# A nanobody against a Roadblock/LAMTOR2 domain

A methionine, greasy and flexible, sits on a helix of our target, a bacterial Roadblock/LAMTOR2 domain-containing protein. Around it lie other hydrophobic side chains, some charged ones and a glycine-rich loop. The binder is a nanobody, with loops called CDR1, CDR2 and CDR3. All structures and binding effects here are computed, not measured.

Target sequence: MMKEVLERINSISGVKGSMVVGKDGIIIESSALSSVDSDLLAAMVAKVGKEMEERINARKNFMVTVNGEGGIILFGVEEDFILAVIARKDANIGGLRLEIKKGIEKIKEELG

Starting nanobody: EVQLVESGGGLVQAGGSLRLSCVASGITASQNLIAWYRQPPGNERDWVATIFLSVTLYADSVKGRFTVSRDNAKNTLYLQMNSLEPEDTATYYCWDLFNEIWGQGTLVTVSS

This is the structural model for those sequences.
Amino acid sequence: MMKEVLERINSISGVKGSMVVGKDGIIIESSALSSVDSDLLAAMVAKVGKEMEERINARKNFMVTVNGEGGIILFGVEEDFILAVIARKDANIGGLRLEIKKGIEKIKEELG
Amino acid sequence: EVQLVESGGGLVQAGGSLRLSCVASGITASQNLIAWYRQPPGNERDWVATIFLSVTLYADSVKGRFTVSRDNAKNTLYLQMNSLEPEDTATYYCWDLFNEIWGQGTLVTVSS
Repeated sequence: MMKEVLERINSISGVKGSMVVGKDGIIIESSALSSVDSDLLAAMVAKVGKEMEERINARKNFMVTVNGEGGIILFGVEEDFILAVIARKDANIGGLRLEIKKGIEKIKEELG
Repeated sequence: EVQLVESGGGLVQAGGSLRLSCVASGITASQNLIAWYRQPPGNERDWVATIFLSVTLYADSVKGRFTVSRDNAKNTLYLQMNSLEPEDTATYYCWDLFNEIWGQGTLVTVSS
């Protein structure tokens, strides 16, 4: 279940919320995010993910980490979806990256 | 202290244009995710436009009419609004996703 994946990610210290987004920017599932944050995050990861795929001519899936002054955004770009997470700066990045990878694999099984 | 200050709002006739400014202080605008939102009278705040990593994103309702840009030297975001319609009447806000802070807003009124 996508919702169970997102809830497990949200349980990691520092995570503010998470979502699964289609490559076209349509929200598939969102957890622990306000509508304001969900719309912005979905639009951003879909557009940035597409731009990065085109520019690096990626033949593999990839993960993007954005370190800002006030927080962190991580998103994994897959063939059919994006798994995105927003967290505080004090989040355990290593643990979060591992849980995102696990979550991506579970979502791929559900979608595939 | 992180602050966002919007300006440039006013009364304009349908079909007209306005340019809004959002001056950031206490943060570097290019290292944060700052977005334009608007709140029509009696309604919730809706996302309008964002610029991030030089990628621009727009809500469907404003595509082709609004242009977002950033001047890094002035630490300022702009929203160029063209072909304004009465439905664009709203208080326009900047929102910083990482710091979760709103500006005080600038009122735009579009008369028919």

Numbering runs sequentially along each chain and follows no antibody scheme. Every replacement is in the binder, and each mutant is built on and compared with the parent, the best design so far.

## 1. Asn32Tyr/Leu33Met

Q: In CDR1, Asn32 hydrogen-bonds to target Glu69, and Leu33 rests against target Leu40 and Met44. Does Asn32Tyr/Leu33Met make a better or a worse binder?

A: A worse one, by prediction. No reliable pose emerges, so the new contacts are unknown, and neither replacement can be blamed alone.

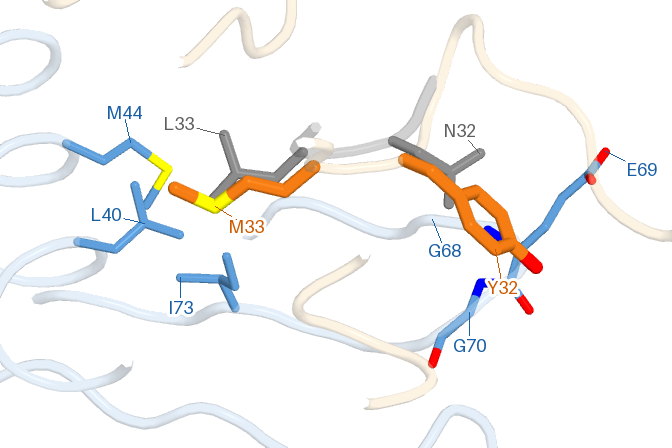
Asn32Tyr/Leu33Met near target Leu40, Met44 and Glu69, with old side chains gray, new ones orange and target residues blue. Each close-up shows one of several predicted models, with close polar atoms joined by dashes; the description keeps to bonds found in a majority of the models.

## 2. Phe98Leu

Q: CDR3's Phe98 lies against target Gly68 and the stretch from Gly70 to Ile73. What does Phe98Leu do to affinity?

A: It leaves predicted affinity about unchanged. Leucine keeps target Gly70, Gly71 and Ile73, loses Gly68 and Ile72, and reaches Ile86. A hydrophobic side chain seems sufficient, even without a ring.

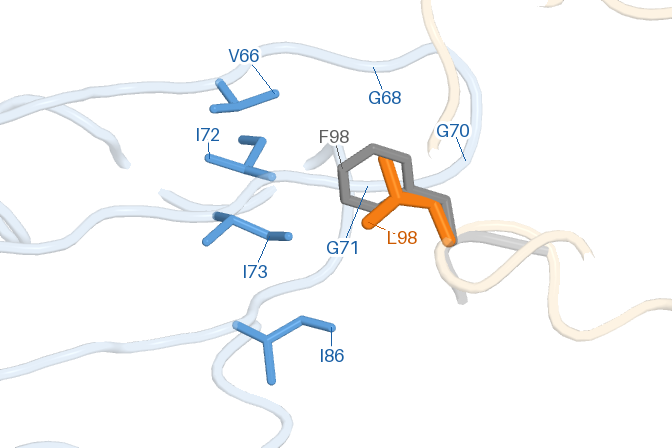
Phe98Leu beside target Gly70, Gly71, Ile73 and Ile86.

## 3. Thr50Ala

Q: Thr50, in CDR2, contacts target Leu40. Would Thr50Ala be an upgrade?

A: Yes, a predicted upgrade, and this mutant becomes the parent. Alanine only grazes target Leu40 and Met44, but binder Val55 gains target Val48, and binder Thr56 forms a backbone hydrogen bond to target Lys47. A smaller side chain may let CDR2 settle closer to the helix.

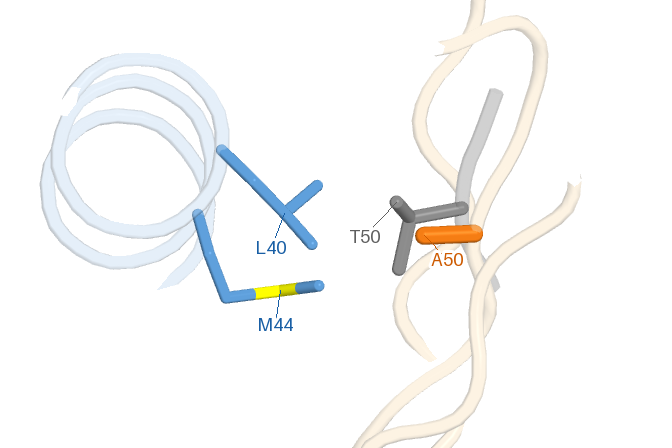
Thr50Ala facing target Leu40 and Met44.

## 4. Leu97Arg

Q: CDR3's Leu97 touches target Asp37 and Ile86. Is the binder better or worse with Leu97Arg?

A: Worse, in the model. Arginine keeps both contacts and forms a salt bridge with Asp37, but it also approaches the positive target Lys16, to which binder Phe98 loses a backbone hydrogen bond. Repulsion probably outweighs the new ion pair.

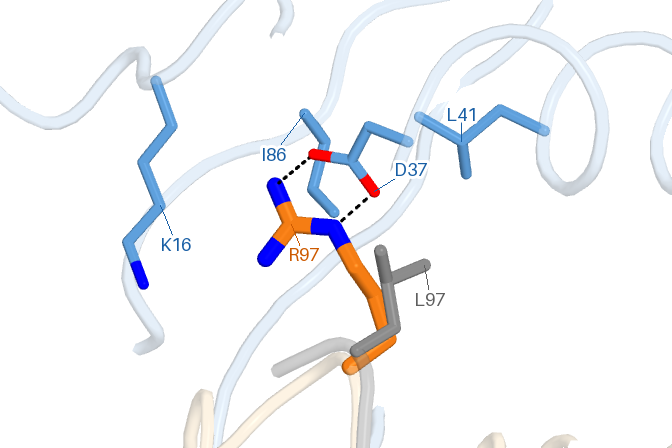
Leu97Arg among target Lys16, Asp37 and Ile86.

## 5. Thr56Gln/Trp95Phe

Q: CDR2's Thr56 bonds through its backbone to target Lys47, while CDR3's Trp95 skims target Asp37. How does Thr56Gln/Trp95Phe affect affinity?

A: Computed affinity stays about level. Glutamine only brushes Lys47, and phenylalanine meets target Val36. A loss and a gain may cancel, or both may be minor.

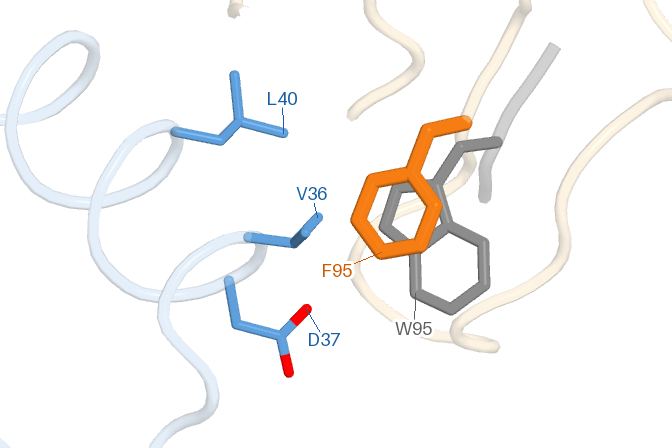
Trp95Phe near target Val36, Asp37 and Leu40.

## 6. Asn32Gln

Q: Binder Asn32 now hydrogen-bonds to target Glu69 and the backbone of Gly70. Suppose we swap in Asn32Gln: is that an upgrade?

A: No, more of a wash in the prediction. The longer amide keeps the Glu69 bond but loses Gly70, suggesting that the latter bond is dispensable.

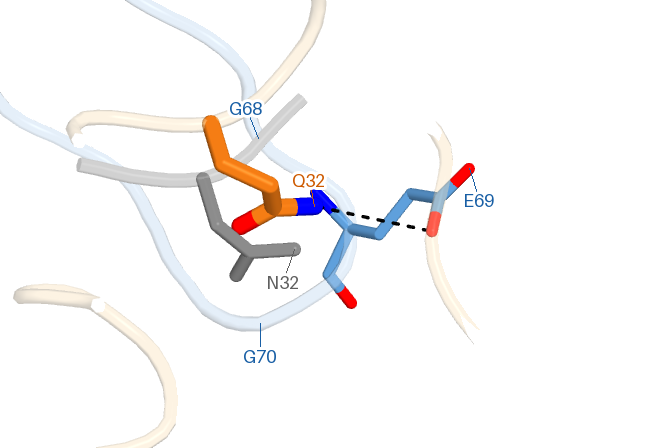
Asn32Gln at target Gly68, Glu69 and Gly70.

## 7. Phe52Tyr

Q: CDR2's Phe52 sits against target Met44 and Val66. Does Phe52Tyr give a better or a worse binder?

A: A worse one is predicted. Tyrosine keeps Val66 but loses Met44, and binder Thr56 loses its bond to target Lys47. The added hydroxyl is probably a poor fit for this greasy patch.

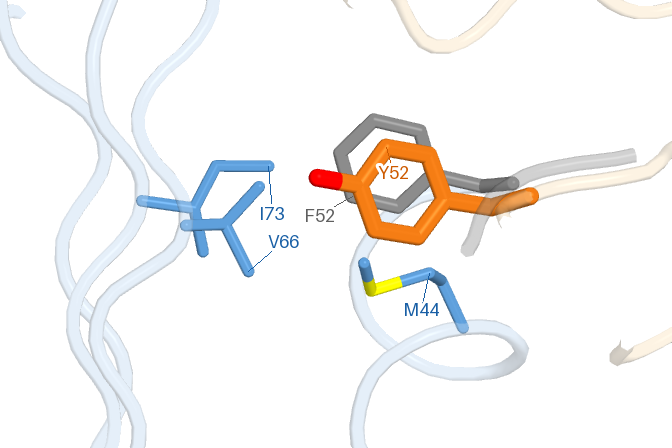
Phe52Tyr beside target Met44, Val66 and Ile73.

## 8. Ala35Asp

Q: CDR1's Ala35 nestles against target Leu40. What happens to affinity with Ala35Asp?

A: Predicted affinity falls sharply, and the model finds no trustworthy pose. A likely cause is forcing a larger, charged group against leucine, where it would shed water without gaining a partner.

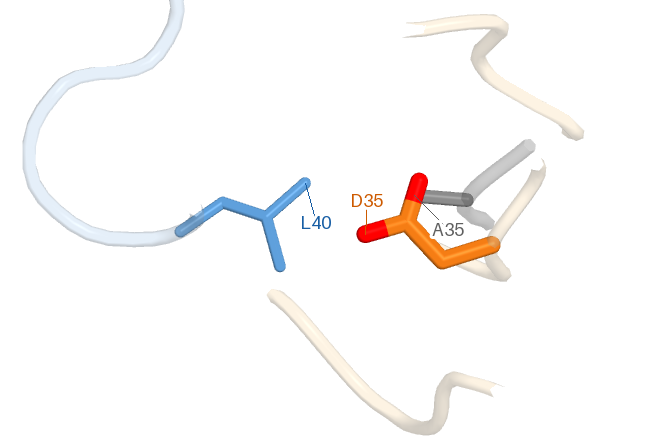
Ala35Asp opposite target Leu40.

## 9. Leu57Lys

Q: CDR2's Leu57 covers target Ala43, Met44 and Lys47. Would Leu57Lys be a step up?

A: No, a predicted downgrade. Lysine touches the same residues, so the contacts alone do not explain it. Its positive charge may be unwelcome on a hydrophobic surface next to target Lys47.

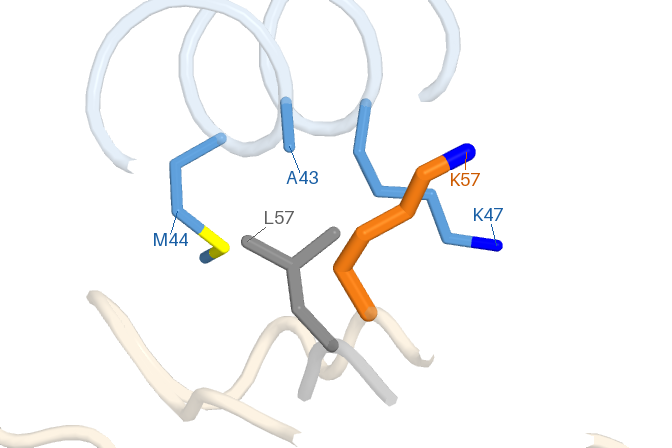
Leu57Lys against target Ala43, Met44 and Lys47.

## 10. Leu53Ile

Q: Leu53, in CDR2, makes glancing contact with target Val66. Is the Leu53Ile mutant a better or a worse binder?

A: Neither; it stays comparable in the model. Isoleucine makes no lasting target contact, so the original touch probably contributes little.

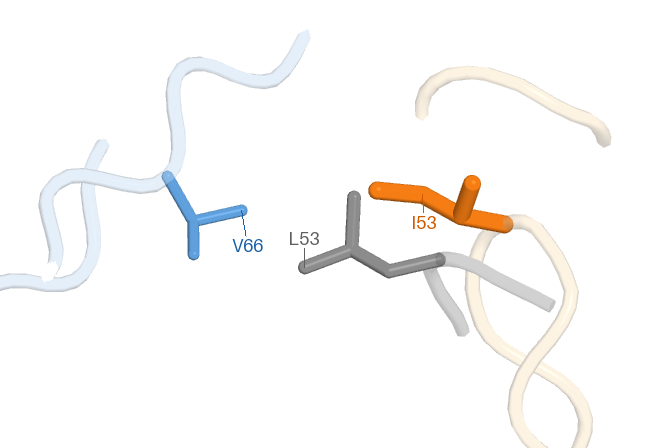
Leu53Ile near target Val66.

## 11. Phe52Thr

Q: Binder Phe52 spans target Met44 and Val66. What does Phe52Thr do to affinity?

A: It lowers predicted affinity. Threonine keeps Met44 but loses Val66, and binder Thr56 again loses its bond to target Lys47. This short, branched, polar side chain seems unable to cover the patch.

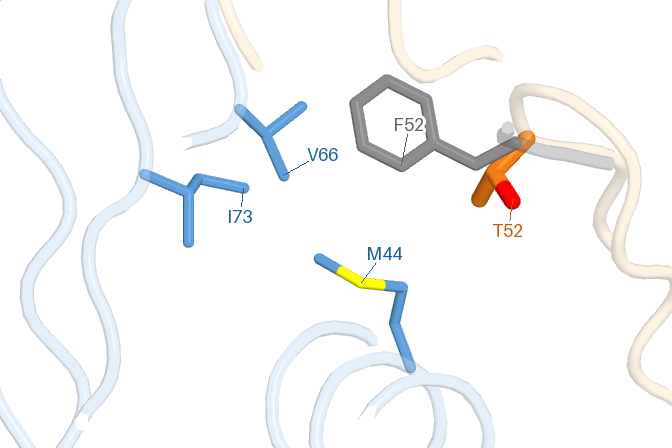
Phe52Thr beside target Met44, Val66 and Ile73.

## 12. Leu53Pro/Leu97Val

Q: Binder Leu53 grazes target Val66, and binder Leu97 contacts target Asp37 and Ile86. Is Leu53Pro/Leu97Val an upgrade?

A: No, the computed result is a wash. Proline has no stable target contact, and valine only brushes target Leu40, Leu41 and Ile86. Snug packing may be unnecessary at these positions, though the replacements could mask each other.

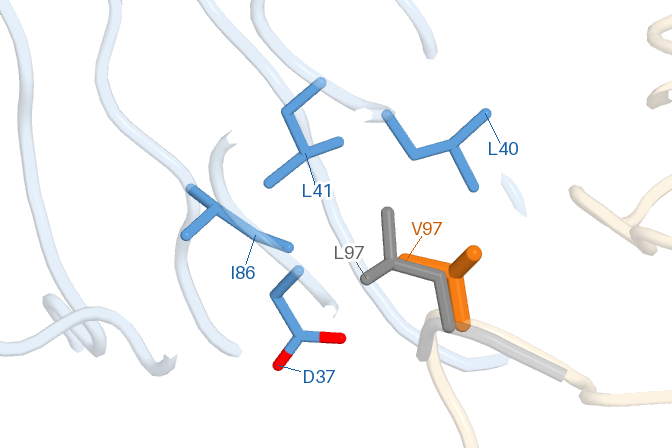
Leu97Val near target Asp37, Leu40, Leu41 and Ile86.

## 13. Asn32Ser/Ala35Trp

Q: Binder Asn32 bonds to target Glu69 and Gly70, and binder Ala35 abuts target Leu40. Does Asn32Ser/Ala35Trp make the binder better or worse?

A: Far worse, by prediction, with no dependable pose. Crowding by tryptophan would fit the aspartate result at position 35, but the serine may share responsibility.

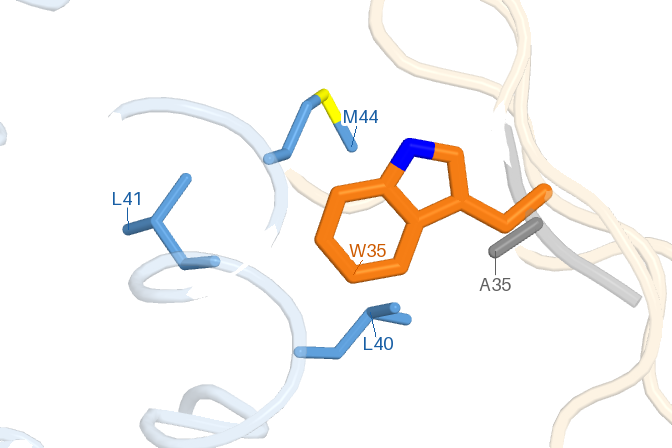
Ala35Trp facing target Leu40, Leu41 and Met44.

## 14. Ala50Phe

Q: Binder Ala50 lightly touches target Leu40 and Met44. Where does Ala50Phe take affinity?

A: Down, in the model. The ring packs against both residues, but binder Leu33 and Ala35 lose target Leu40, and framework Tyr37 loses its hydrogen bond to the backbone of target Val36. As with threonine here, extra bulk seems to hinder the neighbors' fit.

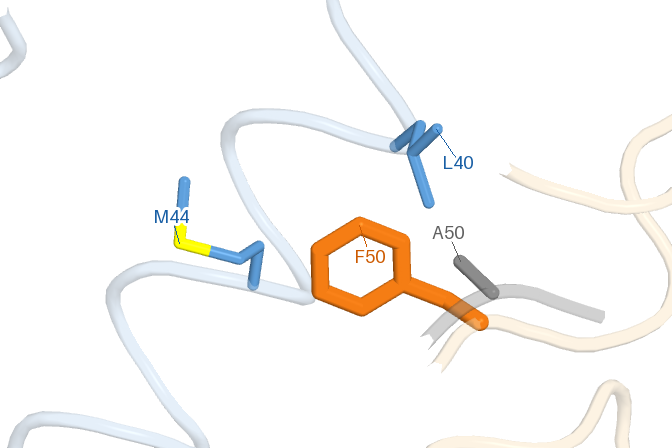
Ala50Phe against target Leu40 and Met44.

## 15. Leu33Gly

Q: Binder Leu33 leans on target Leu40 and Met44. Suppose we try Leu33Gly: is that an upgrade?

A: No, predicted binding is much the same. Glycine holds no target contact, while binder Tyr37 gains a hydrogen bond to target Asp37 and binder Asn32 shifts its bond to the backbone of target Glu69. These adjustments may offset the lost packing.

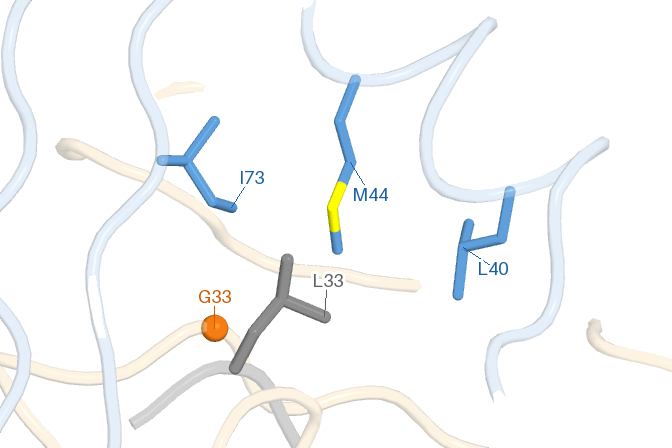
Leu33Gly near target Leu40, Met44 and Ile73.

## 16. Ser54Glu

Q: CDR2's Ser54 has no consistent contact with the target. Does Ser54Glu yield a better or a worse binder?

A: A better one, as computed, and it becomes the parent. Glutamate makes no consistent contact either, and binder Leu33 loses target Leu40. The contacts do not explain the gain.

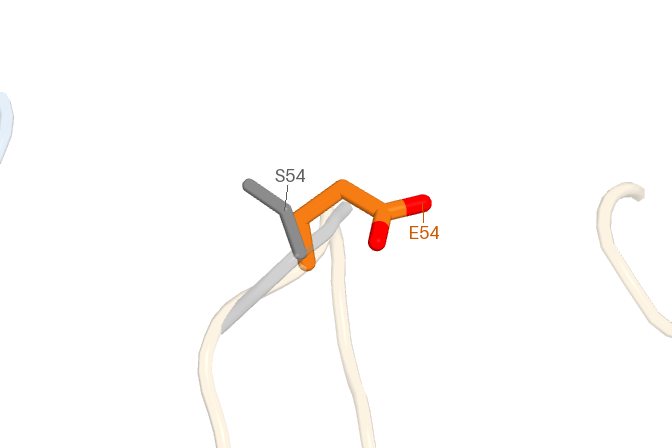
Ser54Glu, with no target residue close enough to draw.

## 17. Thr28Asn/Phe52Leu

Q: CDR1's Thr28 bonds through its backbone to target Glu69, and binder Phe52 now touches target Met44, Val48, Val66 and Ile73. What does Thr28Asn/Phe52Leu do to affinity?

A: It raises predicted affinity, and both replacements carry forward. Asparagine keeps the backbone bond, and leucine retains Met44 and Val66. Binder Val55 gains target Met44, while binder Asn32 trades its earlier bonds for one to the backbone of target Glu69. Leucine may leave room for a better fit, but neither replacement can be credited separately.

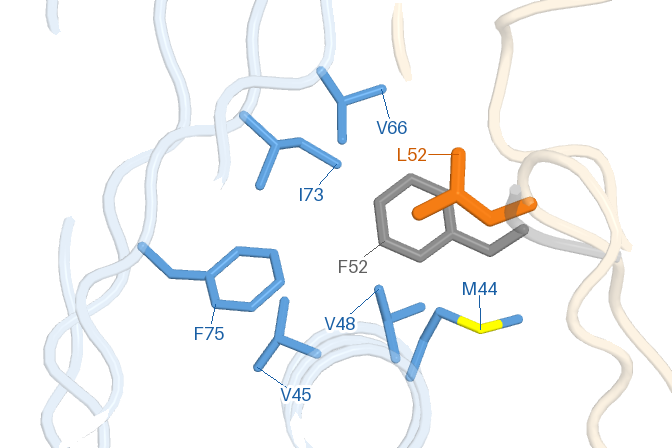
Phe52Leu among target Met44, Val48, Val66 and Ile73.

## 18. Leu52Ile

Q: Binder Leu52 rests on target Met44 and Val66. Would Leu52Ile be an upgrade?

A: No, a large predicted downgrade. Isoleucine keeps both contacts and adds target Val48, while binder Val55 loses Met44. That hardly explains so large a drop. Like threonine, isoleucine branches next to the backbone, which may distort CDR2.

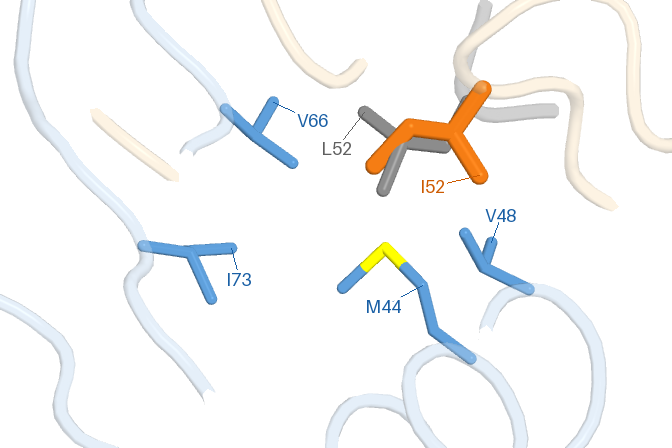
Leu52Ile among target Met44, Val48, Val66 and Ile73.

## What this target wants

The best design is mutant 17, which carries Thr28Asn/Thr50Ala/Phe52Leu/Ser54Glu. It is predicted to bind far better than the starting nanobody, and its interface is modelled with confidence.

Final nanobody: EVQLVESGGGLVQAGGSLRLSCVASGINASQNLIAWYRQPPGNERDWVAAILLEVTLYADSVKGRFTVSRDNAKNTLYLQMNSLEPEDTATYYCWDLFNEIWGQGTLVTVSS

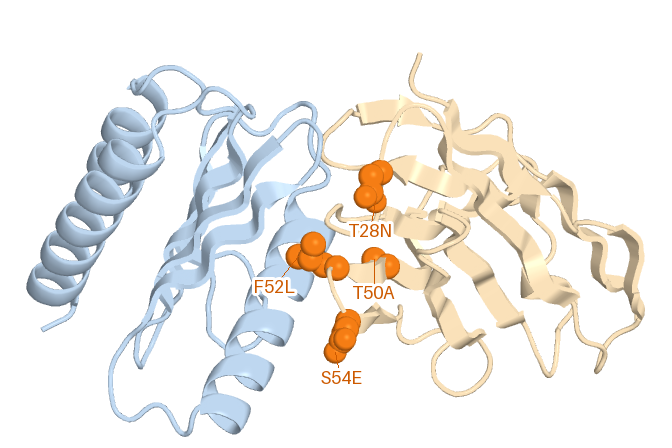
The whole final complex, with the target pale blue, the binder pale orange and side chains that differ from the start as orange spheres.

The predictions favor hydrophobic cover around target Met44, supplied by binder Leu52, Val55 and Leu57, while framework Tyr37 and Trp47 meet target Leu40. Position 52 does best with leucine, introduced alongside Asn28, and also accepts phenylalanine. Positions 35 and 50 favor alanine, and position 98 takes phenylalanine or leucine against target Ile73 and the glycine-rich loop.

Polar contacts complete the modelled interface: binder Asn28, Asn32 and Asn99 bond to target Glu69, binder Thr56 to target Lys47, binder Tyr37 to target Asp37, and binder Glu100 pairs with target Lys16. Glutamate is favored at binder position 54 for unclear reasons, while positions 33 and 53 tolerate losing their contacts.

The predictions argue against charge or bulk at binder position 35, a large ring at 50, a hydroxyl or branching next to the backbone at 52, and positive charge at 57 or 97, near the target's lysines.